Mutations in a minibinder designed against a lipocalin-like protein

The target was a lipocalin-like protein from Flavobacteriaceae, with the sequence: MKILGLNFFLGLTMAMAIQSCDNDDDGKGQENDITGQWHLYQRFDGDGIDPVDNGKTLTFTEENNFIDSFLPDCQGTFSMDNDTITIDMPCKDEPIQYVFSFEEMNLILVELPSTCDEGCYDIYKKK

The starting design was a 78-residue minibinder, with the sequence: EEEEEEEEELEEEVEELIEALEEVLPKKHLDARERVRLKIFIAILRHLLRKNPKNAKYIRKLAKKARRFIRKILKENQ

Structure prediction before any mutation:
């Protein structure tokens, strides 16, 4: 049981080793980092992926601050636990929770509780 | 009573489902859309079991969707 987890994760490390030939990665290894600005540009609605026009930008800072471009006067804070981000915004009555995943250069977010039974998600591109 | 036993059955059922989803994730036949959807199912189900286990109706609905999805993937991987 405990041993199986190690073997599975070693396979992922193998892929990282192949990539190391291209870069000087010793002092700068931040690849799946939520820090930065993320622009909403696509959404999966349970059936297909559609573009989002004039989507918002979410900013996650190294100081754990959170900014939603549609709510510029409501800077909040965020914390991460496993695959969940919790955002506490002063203009909201309750914290916002997202599950998140990285796919290539994209950040995938799903607000909890999900209102979409089909497993809808928002697709953000790093700015 | 009956609700307590149902909660234990649901928890075990969903944990088995999460394990099944995780076993499919490393397969190289998935396209990007399928991979994202698997990761999202896993993340949401795991979150619900840890933080909102009392929402059994929603958990069962989501689990049913995830099972349908994984059956489709396993059939295509054959």

The site comprised a patch of strands and the loops beside it. Target residues Val99, Ile108, Val110, Leu112 and Tyr121 formed a largely hydrophobic surface, bordered by the acidic Asp83, Glu103, Asp117 and Glu118. The binder laid its second helix across this surface, and its third helix met the loop bearing Asp117. All structures and binding outcomes below were computed, and none was measured.

The first design had glycine in place of Ala32, arginine in place of Lys39 and threonine in place of Lys51. It was predicted to bind less strongly than the running best, here the starting design. Ala32 had only grazed the target, but Lys39 and Lys51 had formed salt bridges with target Glu103 and Asp81. No reliable pose emerged, and the loss could not be assigned to any one mutation.

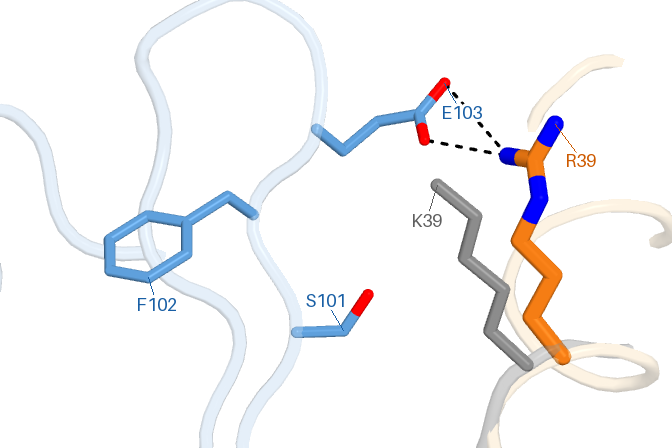
Arginine in place of Lys39 near target Ser101, Phe102 and Glu103, with the old side chain gray, the new one orange and target residues blue. Dashes in these pictures mark polar contacts in a single prediction; the text follows the consensus of the predictions, so the two can differ.

With tyrosine in place of Arg35, the binder was expected to associate less readily than the running best. Arg35 had paired with target Glu103, which an uncharged ring cannot do in the same way. The variant's placement was uncertain.

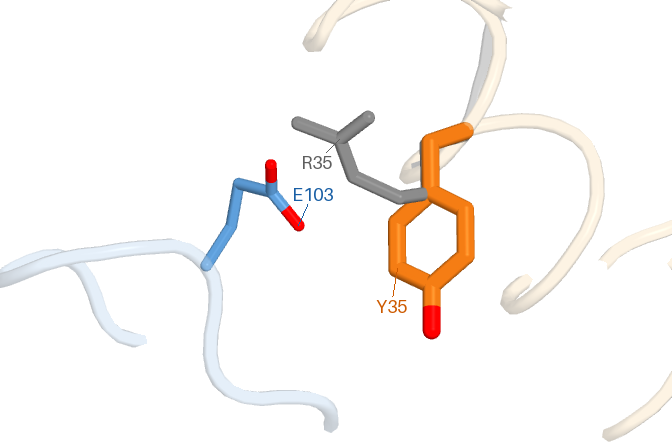
Tyrosine in place of Arg35, overlaid on the earlier pose beside target Glu103.

Valine in place of Leu62 was estimated to leave binding about unchanged. Neither side chain made steady contact with the target, which probably explained the tolerance. Leucine was retained.

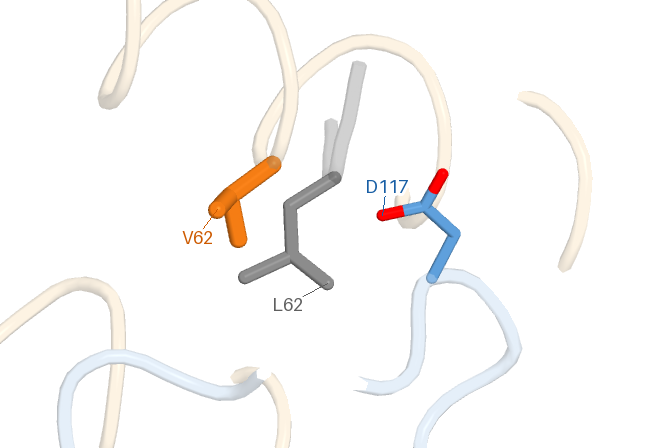
Valine in place of Leu62, shown with target Asp117.

According to the prediction, aspartate in place of Arg33 made the binder about as good at holding the target as before. Arginine had rested against target Ile49, whereas aspartate hydrogen-bonded to target Tyr121. Binder Ile40 also gained contact with Tyr121, while binder Ile44 left target Val99. These exchanges may have offset one another, and the mutation was not kept.

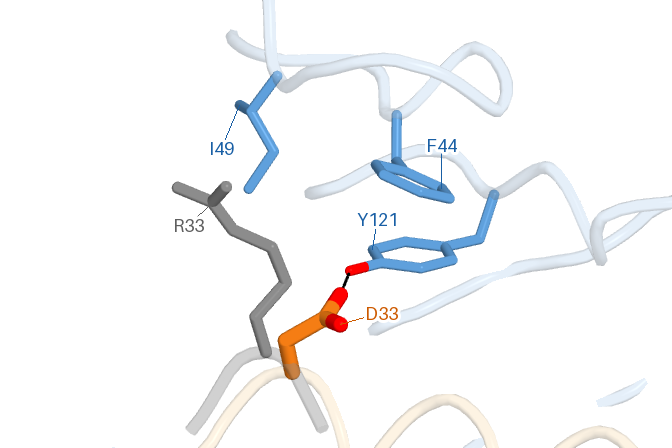
Aspartate in place of Arg33, with target Phe44, Ile49 and Tyr121.

For isoleucine in place of His47, the predicted affinity declined. Histidine had lain against target Leu112, and the variant could not be placed with confidence. Greater hydrophobicity was not enough here, perhaps because a branched side chain fitted less well than a flat ring.

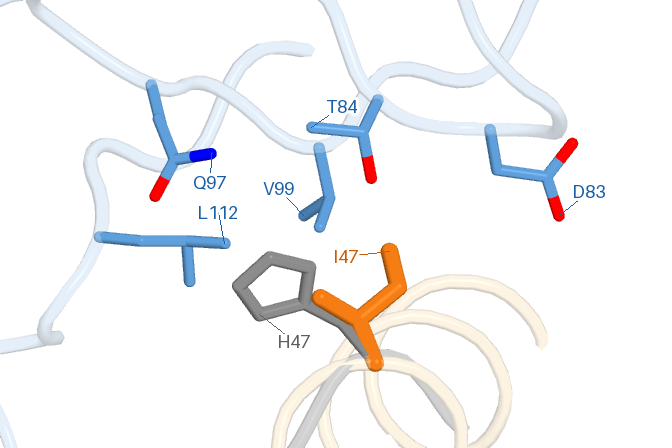
Isoleucine in place of His47, overlaid on the earlier pose near target Gln97, Val99 and Leu112.

The design with phenylalanine in place of Arg35 was predicted to bind less strongly than the running best. It gave no dependable pose. Like tyrosine, phenylalanine offered no charge to complement target Glu103.

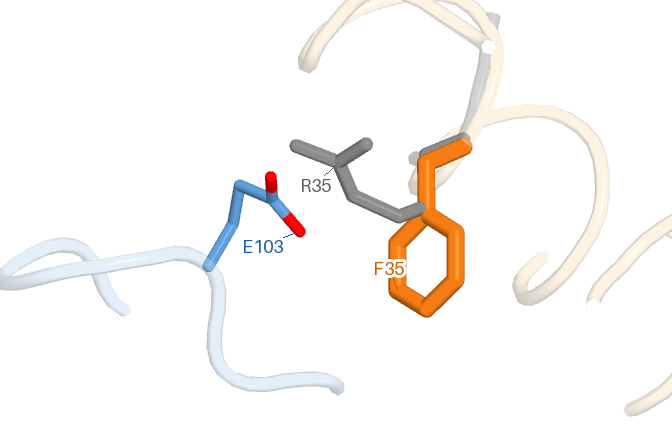
Phenylalanine in place of Arg35, overlaid on the earlier pose beside target Glu103.

Glutamine in place of Arg35 gave a binder expected to associate less readily, again without a settled pose. Glutamine is polar and flexible but neutral. Together with the aromatic variants, it suggested that the starting design relied on a positive charge facing target Glu103.

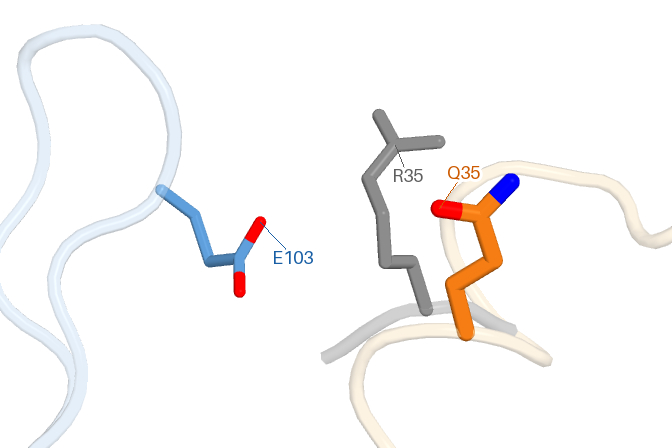
Glutamine in place of Arg35, with target Glu103.

Leucine in place of Ile40, glutamine in place of Arg46 and arginine in place of His47 were together estimated to diminish binding. Ile40 and His47 had touched target Val110 and Leu112, while Arg46 had only brushed target Asp83. Reshaping one hydrophobic contact or bringing a charge to another could have been costly, but no trustworthy pose was available to distinguish the causes.

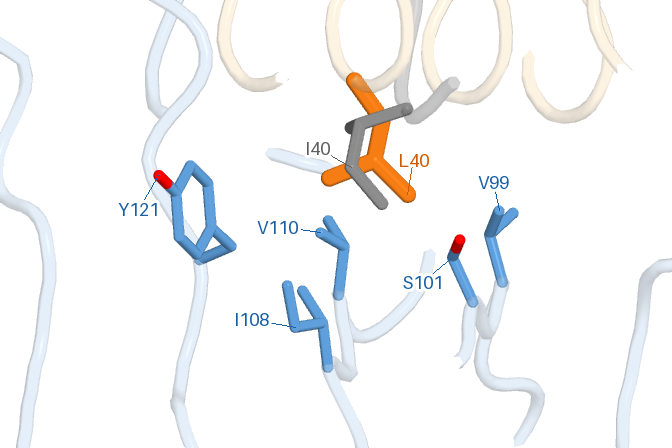
Leucine in place of Ile40, with target Val99, Ile108, Val110 and Tyr121.

According to the prediction, threonine in place of Val36, valine in place of Ile40 and arginine in place of Lys61 made the binder better at holding the target. Thr36 kept the contacts with target Ile108 and Tyr121 but gave up Glu103. Val40 stayed on target Val110 and added Gly119 and Tyr121, and Arg61 preserved the salt bridge to target Asp117.

Elsewhere, binder Arg37 gained a salt bridge to target Glu118, and binder Phe41 settled against Glu118 and Gly119. Binder Ala43 and Ile44 lost touch with target Asp83 and Val99, respectively. The helix may have seated closer to the Glu118 loop, although no single mutation could be credited. All three were carried forward in the new running best.

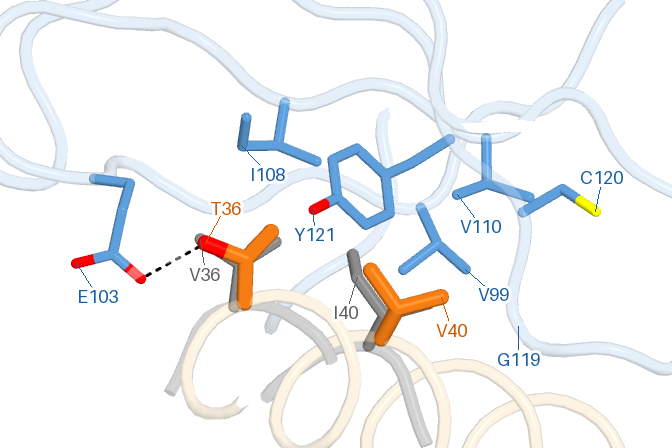
Valine in place of Ile40 and threonine in place of Val36, with target Ile108, Val110, Gly119 and Tyr121.

For histidine in place of Arg37, the predicted affinity fell sharply. Arginine had lain against target Phe44 and Gly119 while engaging both the backbone and the carboxylate of Glu118. Histidine, shorter and mostly neutral, was probably unable to do the same, and the pose became uncertain.

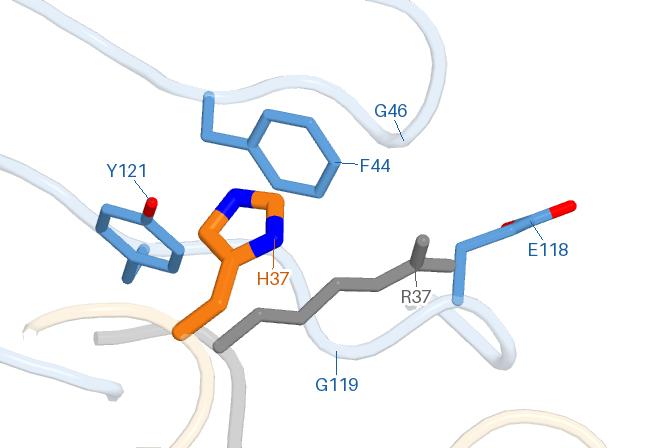
Histidine in place of Arg37, with target Phe44, Glu118 and Gly119.

A design with glutamine in place of Ala32, methionine in place of Arg37 and lysine in place of Ile44 was predicted to bind far less strongly, with no reliable pose. Ala32 had been marginal to the interface. Methionine lacked the charge that paired with target Glu118, and lysine put a charge where isoleucine had covered target Val110 and Leu112. Either change could have contributed.

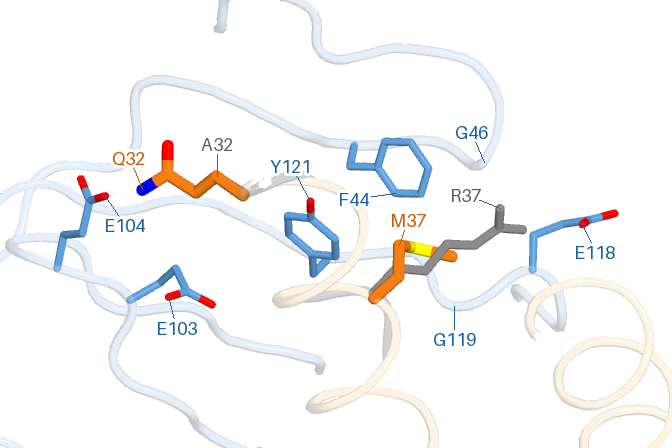
Methionine in place of Arg37 and glutamine in place of Ala32, overlaid on the earlier pose near target Phe44, Glu103 and Glu118.

With tyrosine in place of Phe41, the binder was expected to associate less readily than the running best. The phenyl ring had rested on target Glu118 and Gly119. An added hydroxyl may have crowded this loop or been buried without a partner, but the pose was too uncertain to tell.

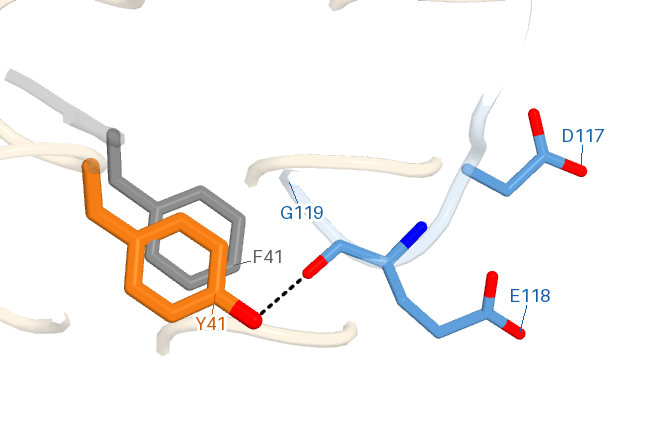
Tyrosine in place of Phe41, with target Asp117, Glu118 and Gly119.

Phenylalanine in place of Arg37, combined with methionine in place of both Ile44 and Leu62, was estimated to diminish binding greatly. Ile44 had covered target Val110 and Leu112, and Leu62 by now touched target Asp117. The variant was not confidently placed. The result fitted a need for arginine opposite target Glu118, though the methionines may have shared in the loss.

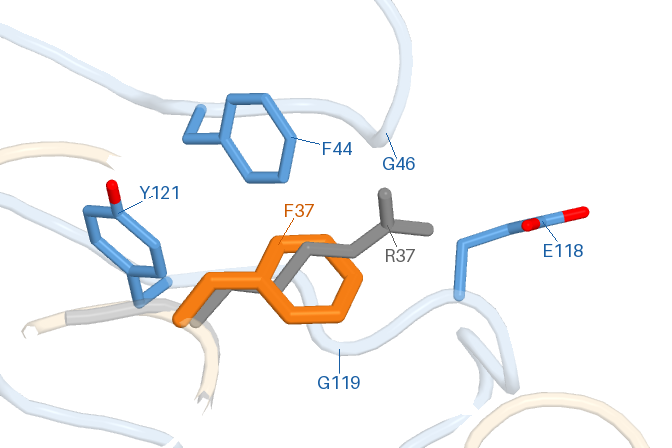
Phenylalanine in place of Arg37, overlaid on the earlier pose near target Phe44, Glu118 and Gly119.

According to the prediction, leucine in place of Ala43 made the binder far better at holding the target. Alanine had touched only target Val99. Leucine reached Asp83 as well, and binder His47 gained contact with Val99. The larger hydrophobic side chain probably filled space that a methyl group had left open. This design became the running best.

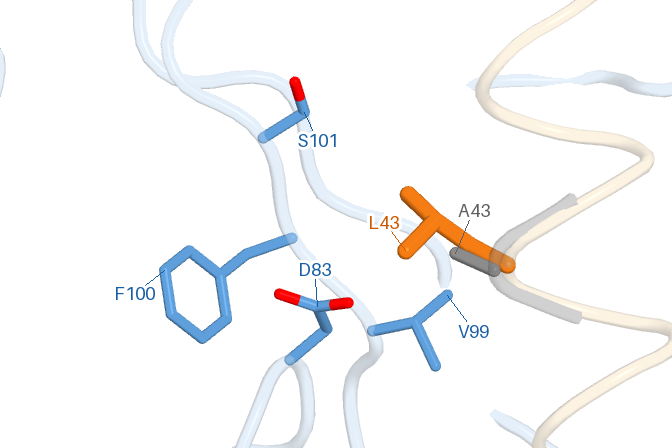
Leucine in place of Ala43, with target Asp83, Val99, Phe100 and Ser101.

For arginine in place of Lys39, now made alone, the predicted affinity held about steady. Both residues formed a salt bridge with target Glu103, suggesting that either positive side chain would serve in this setting. Lysine was retained.

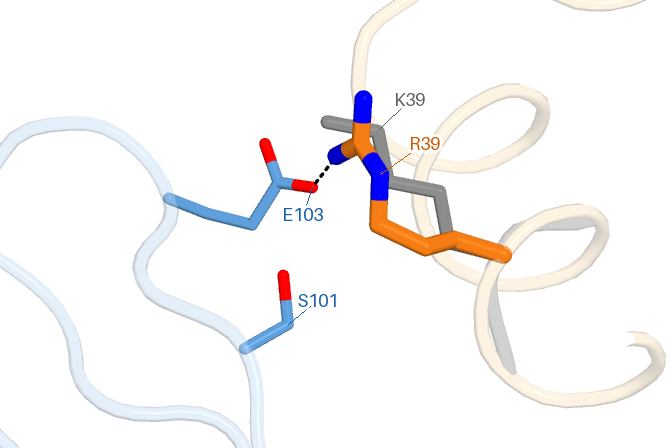
Arginine in place of Lys39, with target Ser101 and Glu103.

The design with alanine in place of Val40 was predicted to bind far less strongly than the running best. Valine had fitted against target Val110, Gly119 and Tyr121, whereas alanine lost Val110 and scarcely reached the others. Binder Ile44 also lost target Leu112. Alanine probably left a cavity at the centre of the interface, and a salt bridge regained between binder Arg35 and target Glu103 did not compensate.

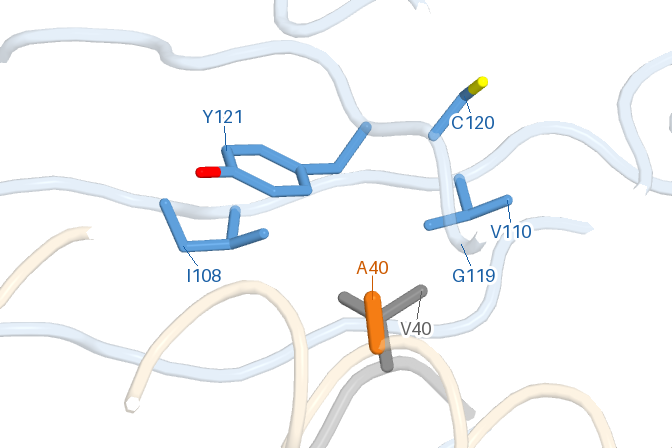
Alanine in place of Val40, with target Val110, Gly119 and Tyr121.

With alanine in place of Arg37, methionine in place of Phe41 and glutamate in place of Arg61, the binder was expected to associate far less readily. Ala37 touched target Gly119 but made no bonds to Glu118, and Met41 kept Glu118 but lost Gly119. Glu61, now like-charged with target Asp117, made no steady contact. Other contacts shifted along the second helix. A weakened grip on the acidic loop was the likely cause, though the mutations were not separated.

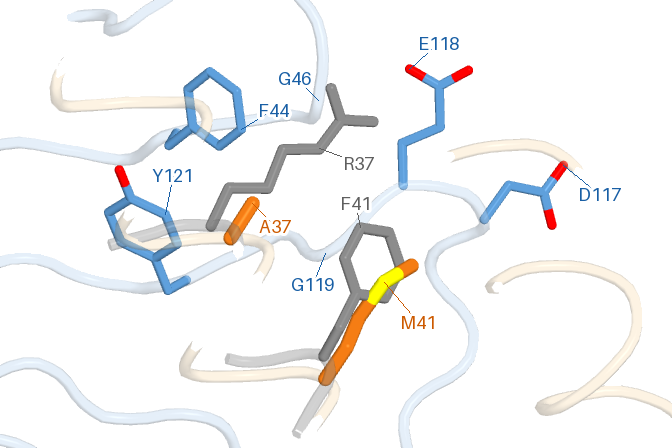
Alanine in place of Arg37 and methionine in place of Phe41, with target Phe44, Glu118 and Gly119.

Tyrosine in place of His47 was estimated to boost binding. Histidine had hydrogen-bonded to target Gln97 and touched Val99 and Leu112. Tyrosine gave up that bond but lay against all of these residues and Thr84, while binder Tyr58 gained packing against target Cys116. Given the earlier isoleucine result, a broad, flat ring appeared to suit this surface. Tyr47 was carried into the running best.

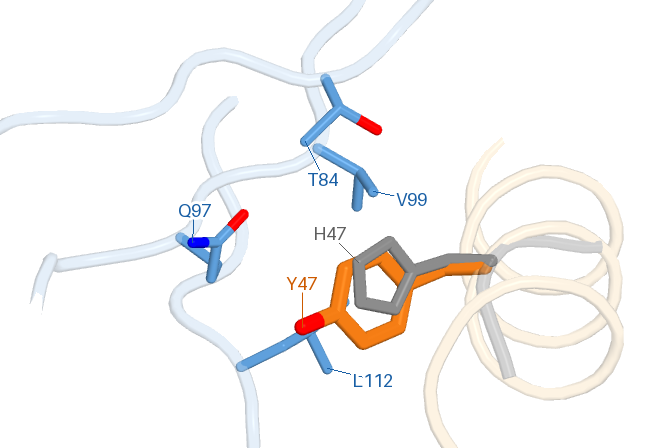
Tyrosine in place of His47, with target Thr84, Gln97, Val99 and Leu112.

According to the prediction, lysine in place of Leu62 made the binder worse at holding the target. Leucine had rested on target Asp117. Lysine formed a salt bridge with it and a hydrogen bond to the backbone of target Cys116, but binder Tyr58 lost its own hydrogen bond to that backbone and its packing against both residues. Lysine seemed to displace a more useful neighbour, and it was not kept.

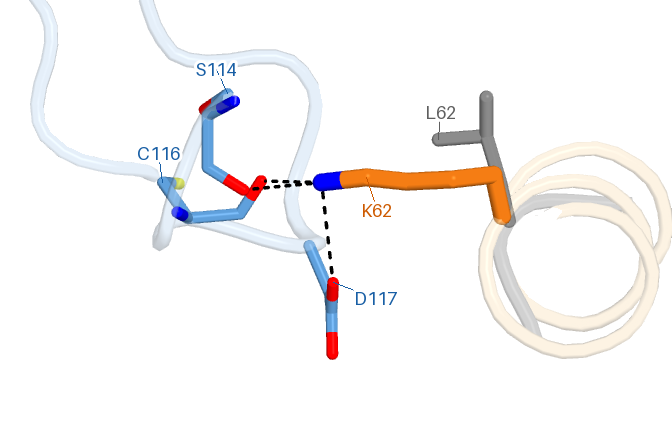
Lysine in place of Leu62, with the earlier binder overlaid on the new pose near target Ser114, Cys116 and Asp117.

The best design overall carried the mutations to Thr36, Val40, Leu43, Tyr47 and Arg61. It was predicted to bind far better than the starting design, with a confidently modelled interface. Its sequence was: EEEEEEEEELEEEVEELIEALEEVLPKKHLDARERTRLKVFILILRYLLRKNPKNAKYIRRLAKKARRFIRKILKENQ

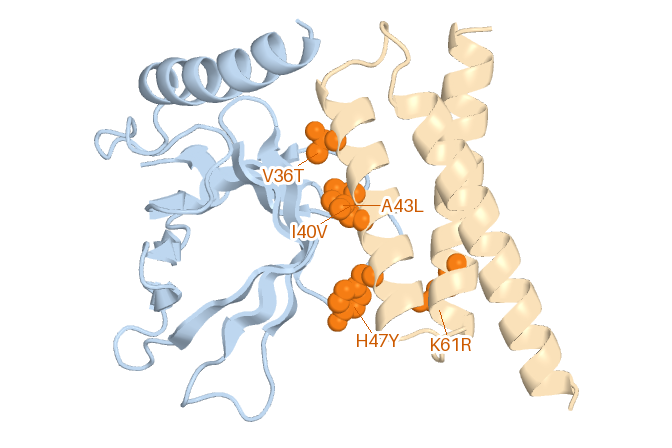
The final complex, with the target pale blue, the binder pale orange and side chains differing from the start as orange spheres.

The predictions favored a closely fitted hydrophobic face on the binder's second helix. This meant a compact branched residue at position 40 over target Val110 and Tyr121, leucine at 43 against Val99, and tyrosine at 47 across Val99 and Leu112. Binder Thr36 and Ile44 completed this face, though neither was tested alone. At the target's acidic loop, the predictions favored arginine at binder position 37 for Glu118 and phenylalanine at 41 over Gly119, supported by Tyr58 against Cys116 and a positive residue at 61 for Asp117. Either lysine or arginine at 39 suited target Glu103.

The predictions disfavored replacing binder Arg37, shrinking position 40 to alanine, adding a hydroxyl at 41, placing isoleucine at 47 and introducing lysine at 62 at the expense of Tyr58. Neutral residues at 35 were also disfavored in the starting design, although its salt bridge was absent from the final interface.